The target is TsaE, a tRNA threonylcarbamoyladenosine biosynthesis protein from a Hydrogenedentes bacterium.

Target sequence: MSAATIQIQTSSPDETEALGEVLAAFIPSGTVVALYGNLAAGKTCLVHGFAKAFKVQEPVSSPTFTIVNEYHGTETLYHIDLYRLTTLGEIYDIGCEEYIDTPPGICLIEWAERAEVVLPASRVTIRMEHKGEDLRSITINTEAPLDEGWQEALQERFTQET

Its site combines nonpolar and aromatic side chains (L88, I91, Y92, V117, V118) with acidic ones (E97, E98, D101). An 87-residue minibinder faces it with helices 1 and 4.

Starting binder: SNRNFAGTPLNQQLLVYFEGFFEKYAPYRGRIAAHPRLQELLDQVKEYYRRLQEGLYPSEAAYMREVAESIETQREFRILAKRVYGI

The predicted pose of the binder on its target:
């Protein structure tokens, strides 16, 4: 399967959360989702969307200091924040290598660029760019198989960039 | 002819990552030896480690290709070890 790319513009935190909620419905268990961008605020909005899609009841927050949070809903979400990663060897020290391989659920990785070379090639990549106070450009690239209809679902609901 | 990548920051990080792999699975040496495919993958990871320690490749593209192959071999090992032994 060749890579598929879609670019979406969102204009509020609520819209970014909605994007995550819609997308999550098409992501099968065992998938790694790598989140890229300079600041965590927008990336965490996407994580809230995923949690909502899977009916997670636990509070969702960035695991910057805990490094890995685990949330339980209709799927298990492994929420990883690599902001503090300084060496690749720390991945084994933390014990997160198995979540990066084939998670028993869905693995969402903030600051994924810190571990780029060791991430699976078959993954979903979401890149956020701040375009102004309320505007975000969100590029979704997938080398992992997603459930049929995901592009149409996003195109019907959200503004695409050209 | 060959370029030397052994001293690059990336290569130093990769060697430490390999050492983490070896440390994780050292306690399971006997089980690994009893499973021919796991032993074969482990031998491949050891050979990649040796070659990365030398760090000599004809180009950056060749180096990065081998890096990617070595990471995927580690991943294949981890997935199989988990499936077979729960480790």
């Amino acid at each position: 399967m060749s890579a598929a790319t879609i670019q979406i513009q969102t204009s509020s935190p609520d819209e970014t959360e909605a994007l995550g909620e819609v997308l999550a419905a098409f992501i099968p268990s065992g998938t790694v989702v790598a989140l890229y961008g300079n600041l965590a605020a927008g990336k965490t909005c996407l994580v809230h969307g995923f949690a909502k899609a899977f009916k997670v009841q636990e509070p969702v927050s960035s695991p910057t200091f805990t490094i890995v949070n685990e949330y339980h809903g209709t799927e298990t979400l492994y929420h990883i924040d690599l902001y503090r990663l300084t060496t690749l060897g720390e991945i084994y020290d933390i014990g997160c290598e198995e979540y990066i391989d084939t998670p028993p659920g869905i693995c969402l990785i903030e600051w994924a660029e810190r571990a780029e070379v060791v991430l699976p090639a078959s993954r979903v990549t979401i890149r956020m760019e701040h375009k102004g106070e309320d505007l975000r450009s969100i590029t979704i690239n997938t080398e992992a198989p997603l459930d049929e209809g995901w592009q149409e679902a996003l195109q019907e609901r959200f503004t695409q960039e050209t | 002819s060959n370029r030397n990548f052994a001293g690059t920051p990336l290569n130093q990080q990769l060697l430490v990552y390999f050492e983490g792999f070896f440390e994780k699975y050292a306690p399971y040496r006997g089980r690994i030896a009893a499973h021919p495919r796991l032993q074969e993958l482990l031998d491949q990871v050891k050979e990649y480690y040796r070659r990365l320690q030398e760090g000599l490749y004809p180009s950056e593209a060749a180096y990065m290709r081998e890096v990617a192959e070595s990471i995927e071999t580690q991943r294949e090992f981890r997935i199989l070890a988990k499936r077979v032994y729960g480790i």

All structures and binding effects here are computed, and none is measured. Mutations are always in the binder, and each candidate is built from and compared with the reference, the best design so far.

Problem: What do E72→M and R75→Y do in helix 4?

Solution: Predicted affinity decreases sharply, and no reliable bound arrangement emerges. E72 only grazes the target, but R75 forms a salt bridge with target D101 and hydrogen bonds to the backbone of target V118 and L119. Tyrosine lacks the charge, a plausible cause.

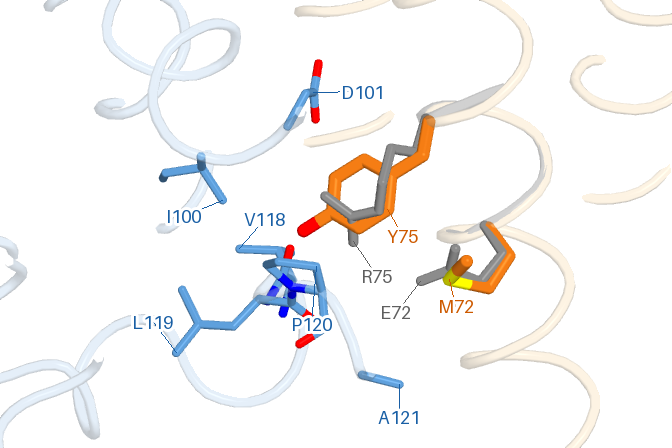
R75→Y and E72→M overlaid on the reference pose near target D101, V118 and P120, with old side chains gray, new ones orange and target residues blue. Each close-up shows one of several predicted models, with close polar atoms joined by dashes; the description keeps to bonds found in a majority of the models.

Problem: How does Q74→L with R75→N fare?

Solution: The pair is predicted to impair binding severely. Leucine cannot make Q74's hydrogen bond to target Y92. The short, neutral N75 hydrogen bonds to target D101, but the salt bridge and backbone bonds are gone.

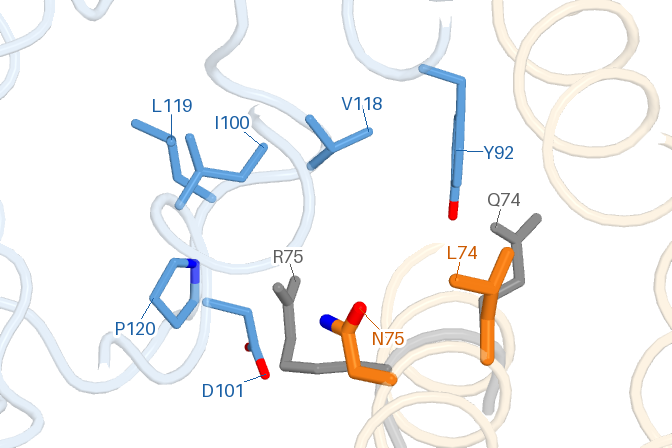
R75→N and Q74→L with target Y92, D101 and V118.

Problem: What follows from F21→R and R78→Q?

Solution: They are predicted to be highly damaging, leaving the binder's placement uncertain. In the reference, F21 rests against target Y92, while R78 hydrogen bonds to that ring's residue and pairs with target D101. Adding charge beside the ring while removing it beside the acid probably suits neither.

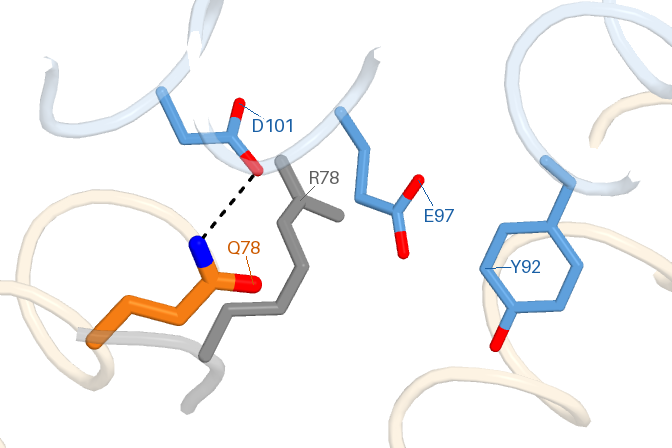
R78→Q with target Y92, E97 and D101.

Problem: What about F21→S and K24→G in helix 1?

Solution: Predicted affinity decreases. Both original side chains cover target Y92, and K24 also forms a salt bridge with target E97. Serine and glycine hardly reach the ring, and the bridge disappears.

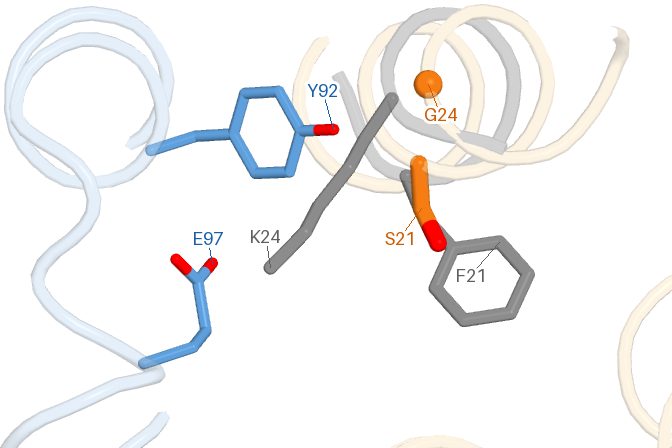
K24→G and F21→S with target Y92 and E97.

Problem: How do Q13→R, Y17→F and I71→V compare with the reference?

Solution: The set is predicted to be tolerated, with little change. F17 retains tyrosine's contacts with target L88, I91, Y92 and V118, suggesting that the ring matters more than the hydroxyl. V71 still meets target V118, and residue 13 moves its hydrogen bond from the backbone of target L88 to that of R114. The reference stays.

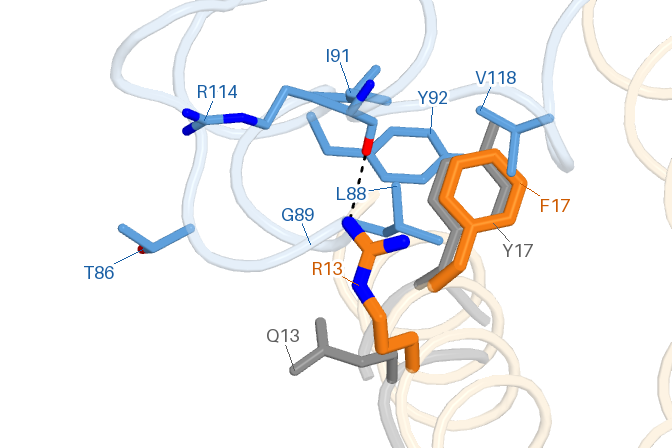
Y17→F and Q13→R with target L88, I91, Y92, R114 and V118.

Problem: What happens with G20→F and E72→L?

Solution: They are predicted to diminish binding greatly, and the complex cannot be modelled with confidence. G20 only skims target Y92, and E72 target P120 and A121. These faint contacts do not explain the loss, though a ring replacing glycine could crowd the interface.

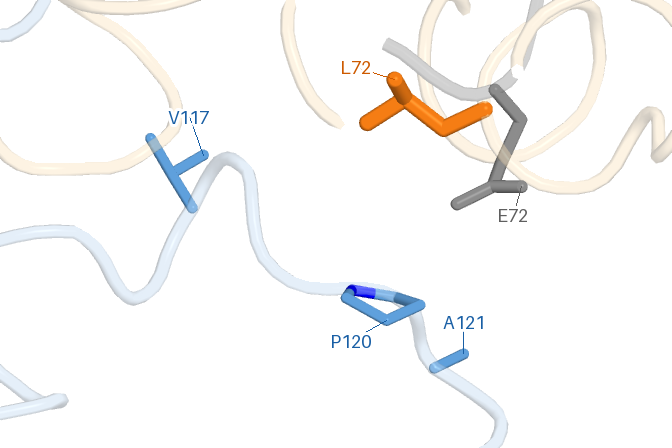
E72→L overlaid on the reference pose near target V117, P120 and A121.

Problem: What is the effect of K24→Q and R75→D?

Solution: Predicted affinity decreases steeply, with no dependable binding position. The mutations remove the positive partners of target E97 and D101, and aspartate may also repel the latter.

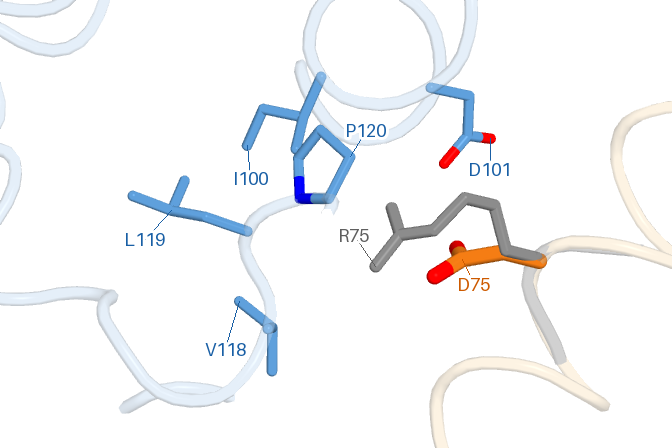
R75→D overlaid on the reference pose near target D101, V118 and P120.

Problem: How does the binder respond to Y17→R, F21→T and Q74→R?

Solution: The combination is predicted to be very damaging, and its docking is unresolved. All three original residues touch target Y92, and Y17 also reaches target L88, I91 and V118. Charged or small polar replacements probably cover this greasy patch poorly.

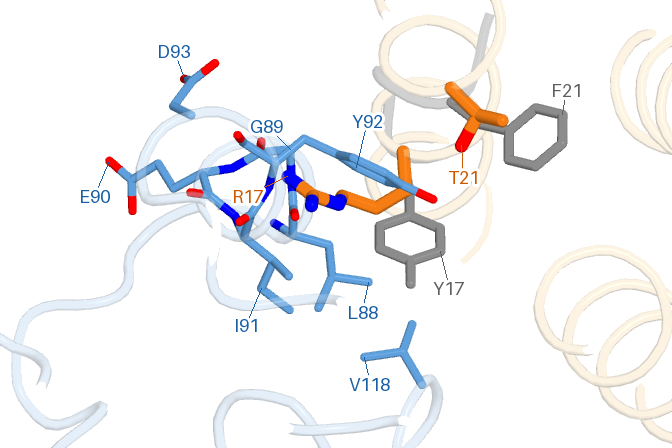
Y17→R and F21→T overlaid on the reference pose near target L88, I91, Y92 and V118.

Problem: What comes of V16→P with I71→V?

Solution: The pair is predicted to improve binding and becomes the reference. V16 scarcely meets target G89, whereas P16 sits against target T87. V71 keeps its contact with target V118. The binder's Q13 now bonds backbone to backbone with target L88, and its R78 leans on target Y92. Proline may reshape helix 1 locally, but its effect is not isolated.

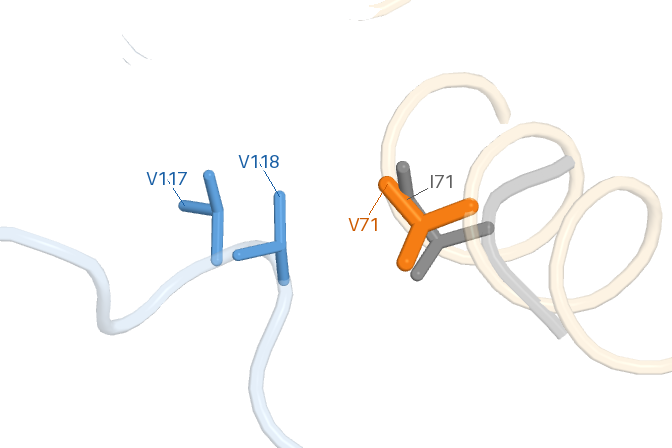
I71→V with target V117 and V118.

Problem: What do R29→E, K46→R and G86→R do?

Solution: They are predicted to boost binding, and all carry forward into the new reference. These positions, in helix 2, helix 3 and a loop, make no lasting target contact before or after, so contacts do not explain the gain.

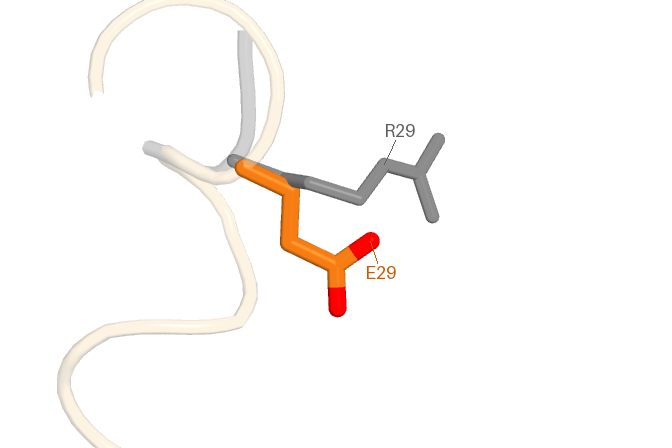
R29→E, with no target residue near enough to draw.

Problem: How do Q13→E, Y17→V and R78→K fare?

Solution: Predicted affinity decreases greatly. E13 still contacts target L88, but of the target residues beneath Y17, the small V17 reaches only Y92. K78 keeps the salt bridge to target D101 yet loses target Y92 and E97, suggesting that charge alone cannot replace arginine.

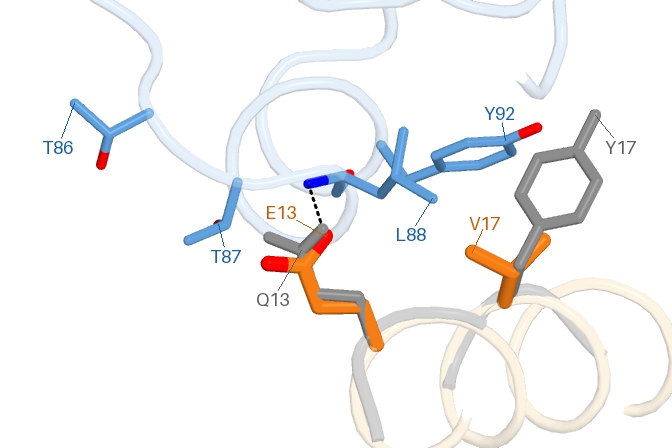
Q13→E and Y17→V near target T87, L88 and Y92, with the old binder overlaid on the new pose.

Problem: What results from Y17→F, F21→I and K24→Q?

Solution: They are predicted to impair binding strongly. F17 again preserves the ring's contacts, so suspicion falls on the others. I21 makes only glancing contact with target Y92, and Q24 offers target E97 a hydrogen bond in place of a salt bridge.

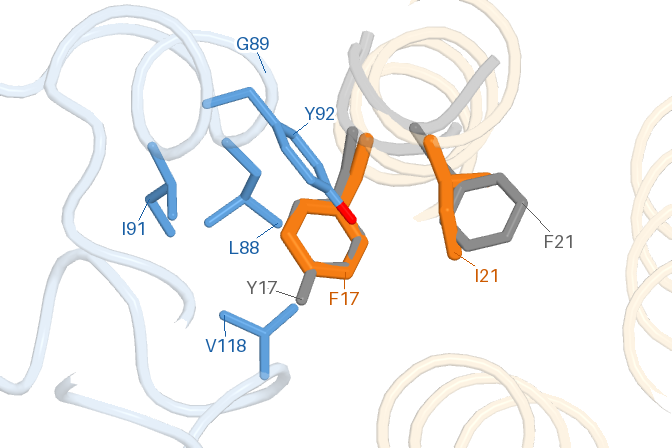
Y17→F and F21→I with target L88, I91, Y92 and V118.

Problem: What about Y17→R, K24→D and R78→K?

Solution: This set is predicted to diminish binding heavily. R17 and K78 both gain salt bridges to target E97, but R17 abandons target L88, I91 and V118, K78 leaves target Y92, and D24 makes no sustained contact. The new ion pairs apparently cannot repay these losses.

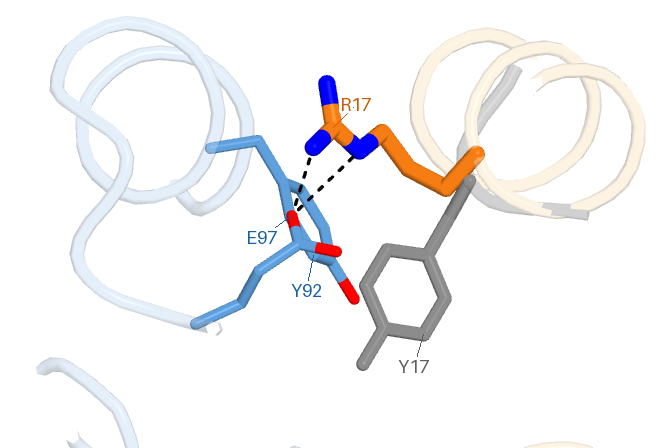
Y17→R near target Y92 and E97, with the old binder overlaid on the new pose.

Problem: What happens with K24→R and R78→L?

Solution: Predicted affinity decreases by a wide margin. R24 keeps lysine's bridge to target E97 and its contact with target Y92. L78 touches target E97 but loses the bonds to target Y92 and D101, making it the likelier cause.

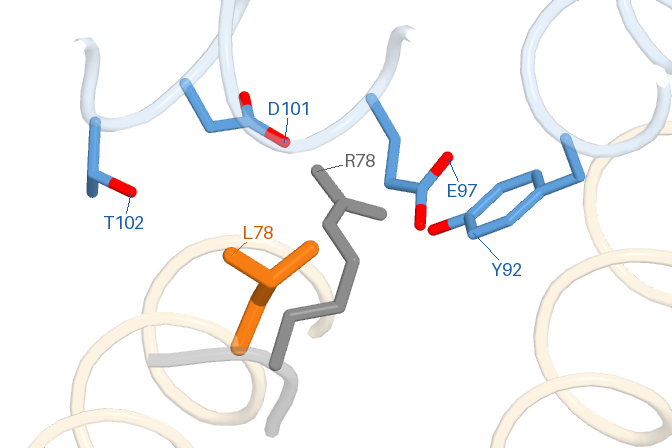
R78→L with target Y92, E97 and D101.

Problem: What is the effect of F21→V and Q74→I?

Solution: The pair is predicted to be severely damaging. V21 still touches target Y92, but I74 cannot hydrogen bond to it, and the binder's R78 no longer lies against it. Thinner coverage of this ring may be responsible.

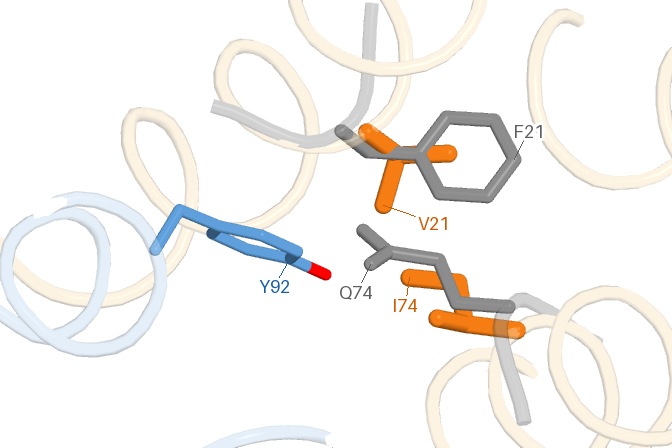
F21→V and Q74→I with target Y92.

Problem: How do L14→Y and F21→L fare?

Solution: They are predicted to be advantageous and become the reference. L14 only brushes target L88, while the larger Y14 nestles against target L88 and V118. L21 maintains contact with target Y92. Fuller nonpolar coverage may explain the gain, which comes despite losing the binder's hydrogen bonds from Q13 to target T86 and from Q74 to target Y92.

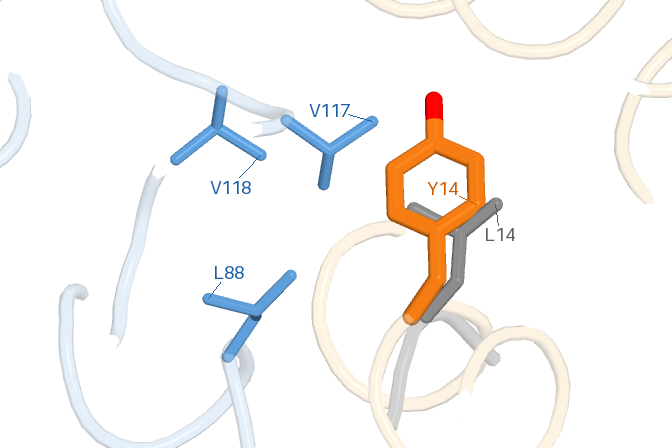
L14→Y with target L88, V117 and V118.

The best design carries L14→Y, V16→P, F21→L, R29→E, K46→R, I71→V and G86→R. It is predicted to bind far better than the start, with a confidently modelled interface.

Final binder: SNRNFAGTPLNQQYLPYFEGLFEKYAPYEGRIAAHPRLQELLDQVREYYRRLQEGLYPSEAAYMREVAESVETQREFRILAKRVYRI

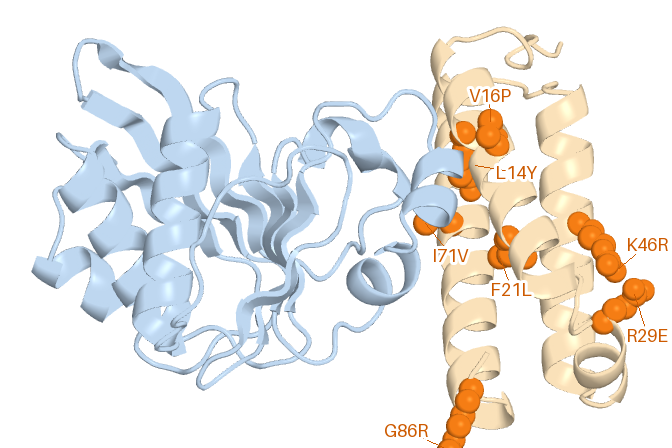
The final complex, with the target pale blue, the binder pale orange and side chains that differ from the start as orange spheres.

For this target, the predictions favor aromatic binder residues at 14 and 17 over the patch around target L88 and V118, helped by valine or isoleucine at 71. They favor leucine or phenylalanine at 21 against target Y92, and accept proline at 16 beside target T87. The acidic edge calls for long positive side chains: binder K24 for target E97, R75 and R78 for target D101, and K82 for target E98. The arginines also reach the target's V118 backbone and Y92, respectively.

The predictions disfavor replacing either arginine, removing the positive charge at 24, putting valine or arginine at 17, and using polar or beta-branched residues at 21. Replacements at 20, 72 and 74 also appear only in candidates predicted to be much weaker. Because every candidate combines mutations, each single-position preference remains an inference.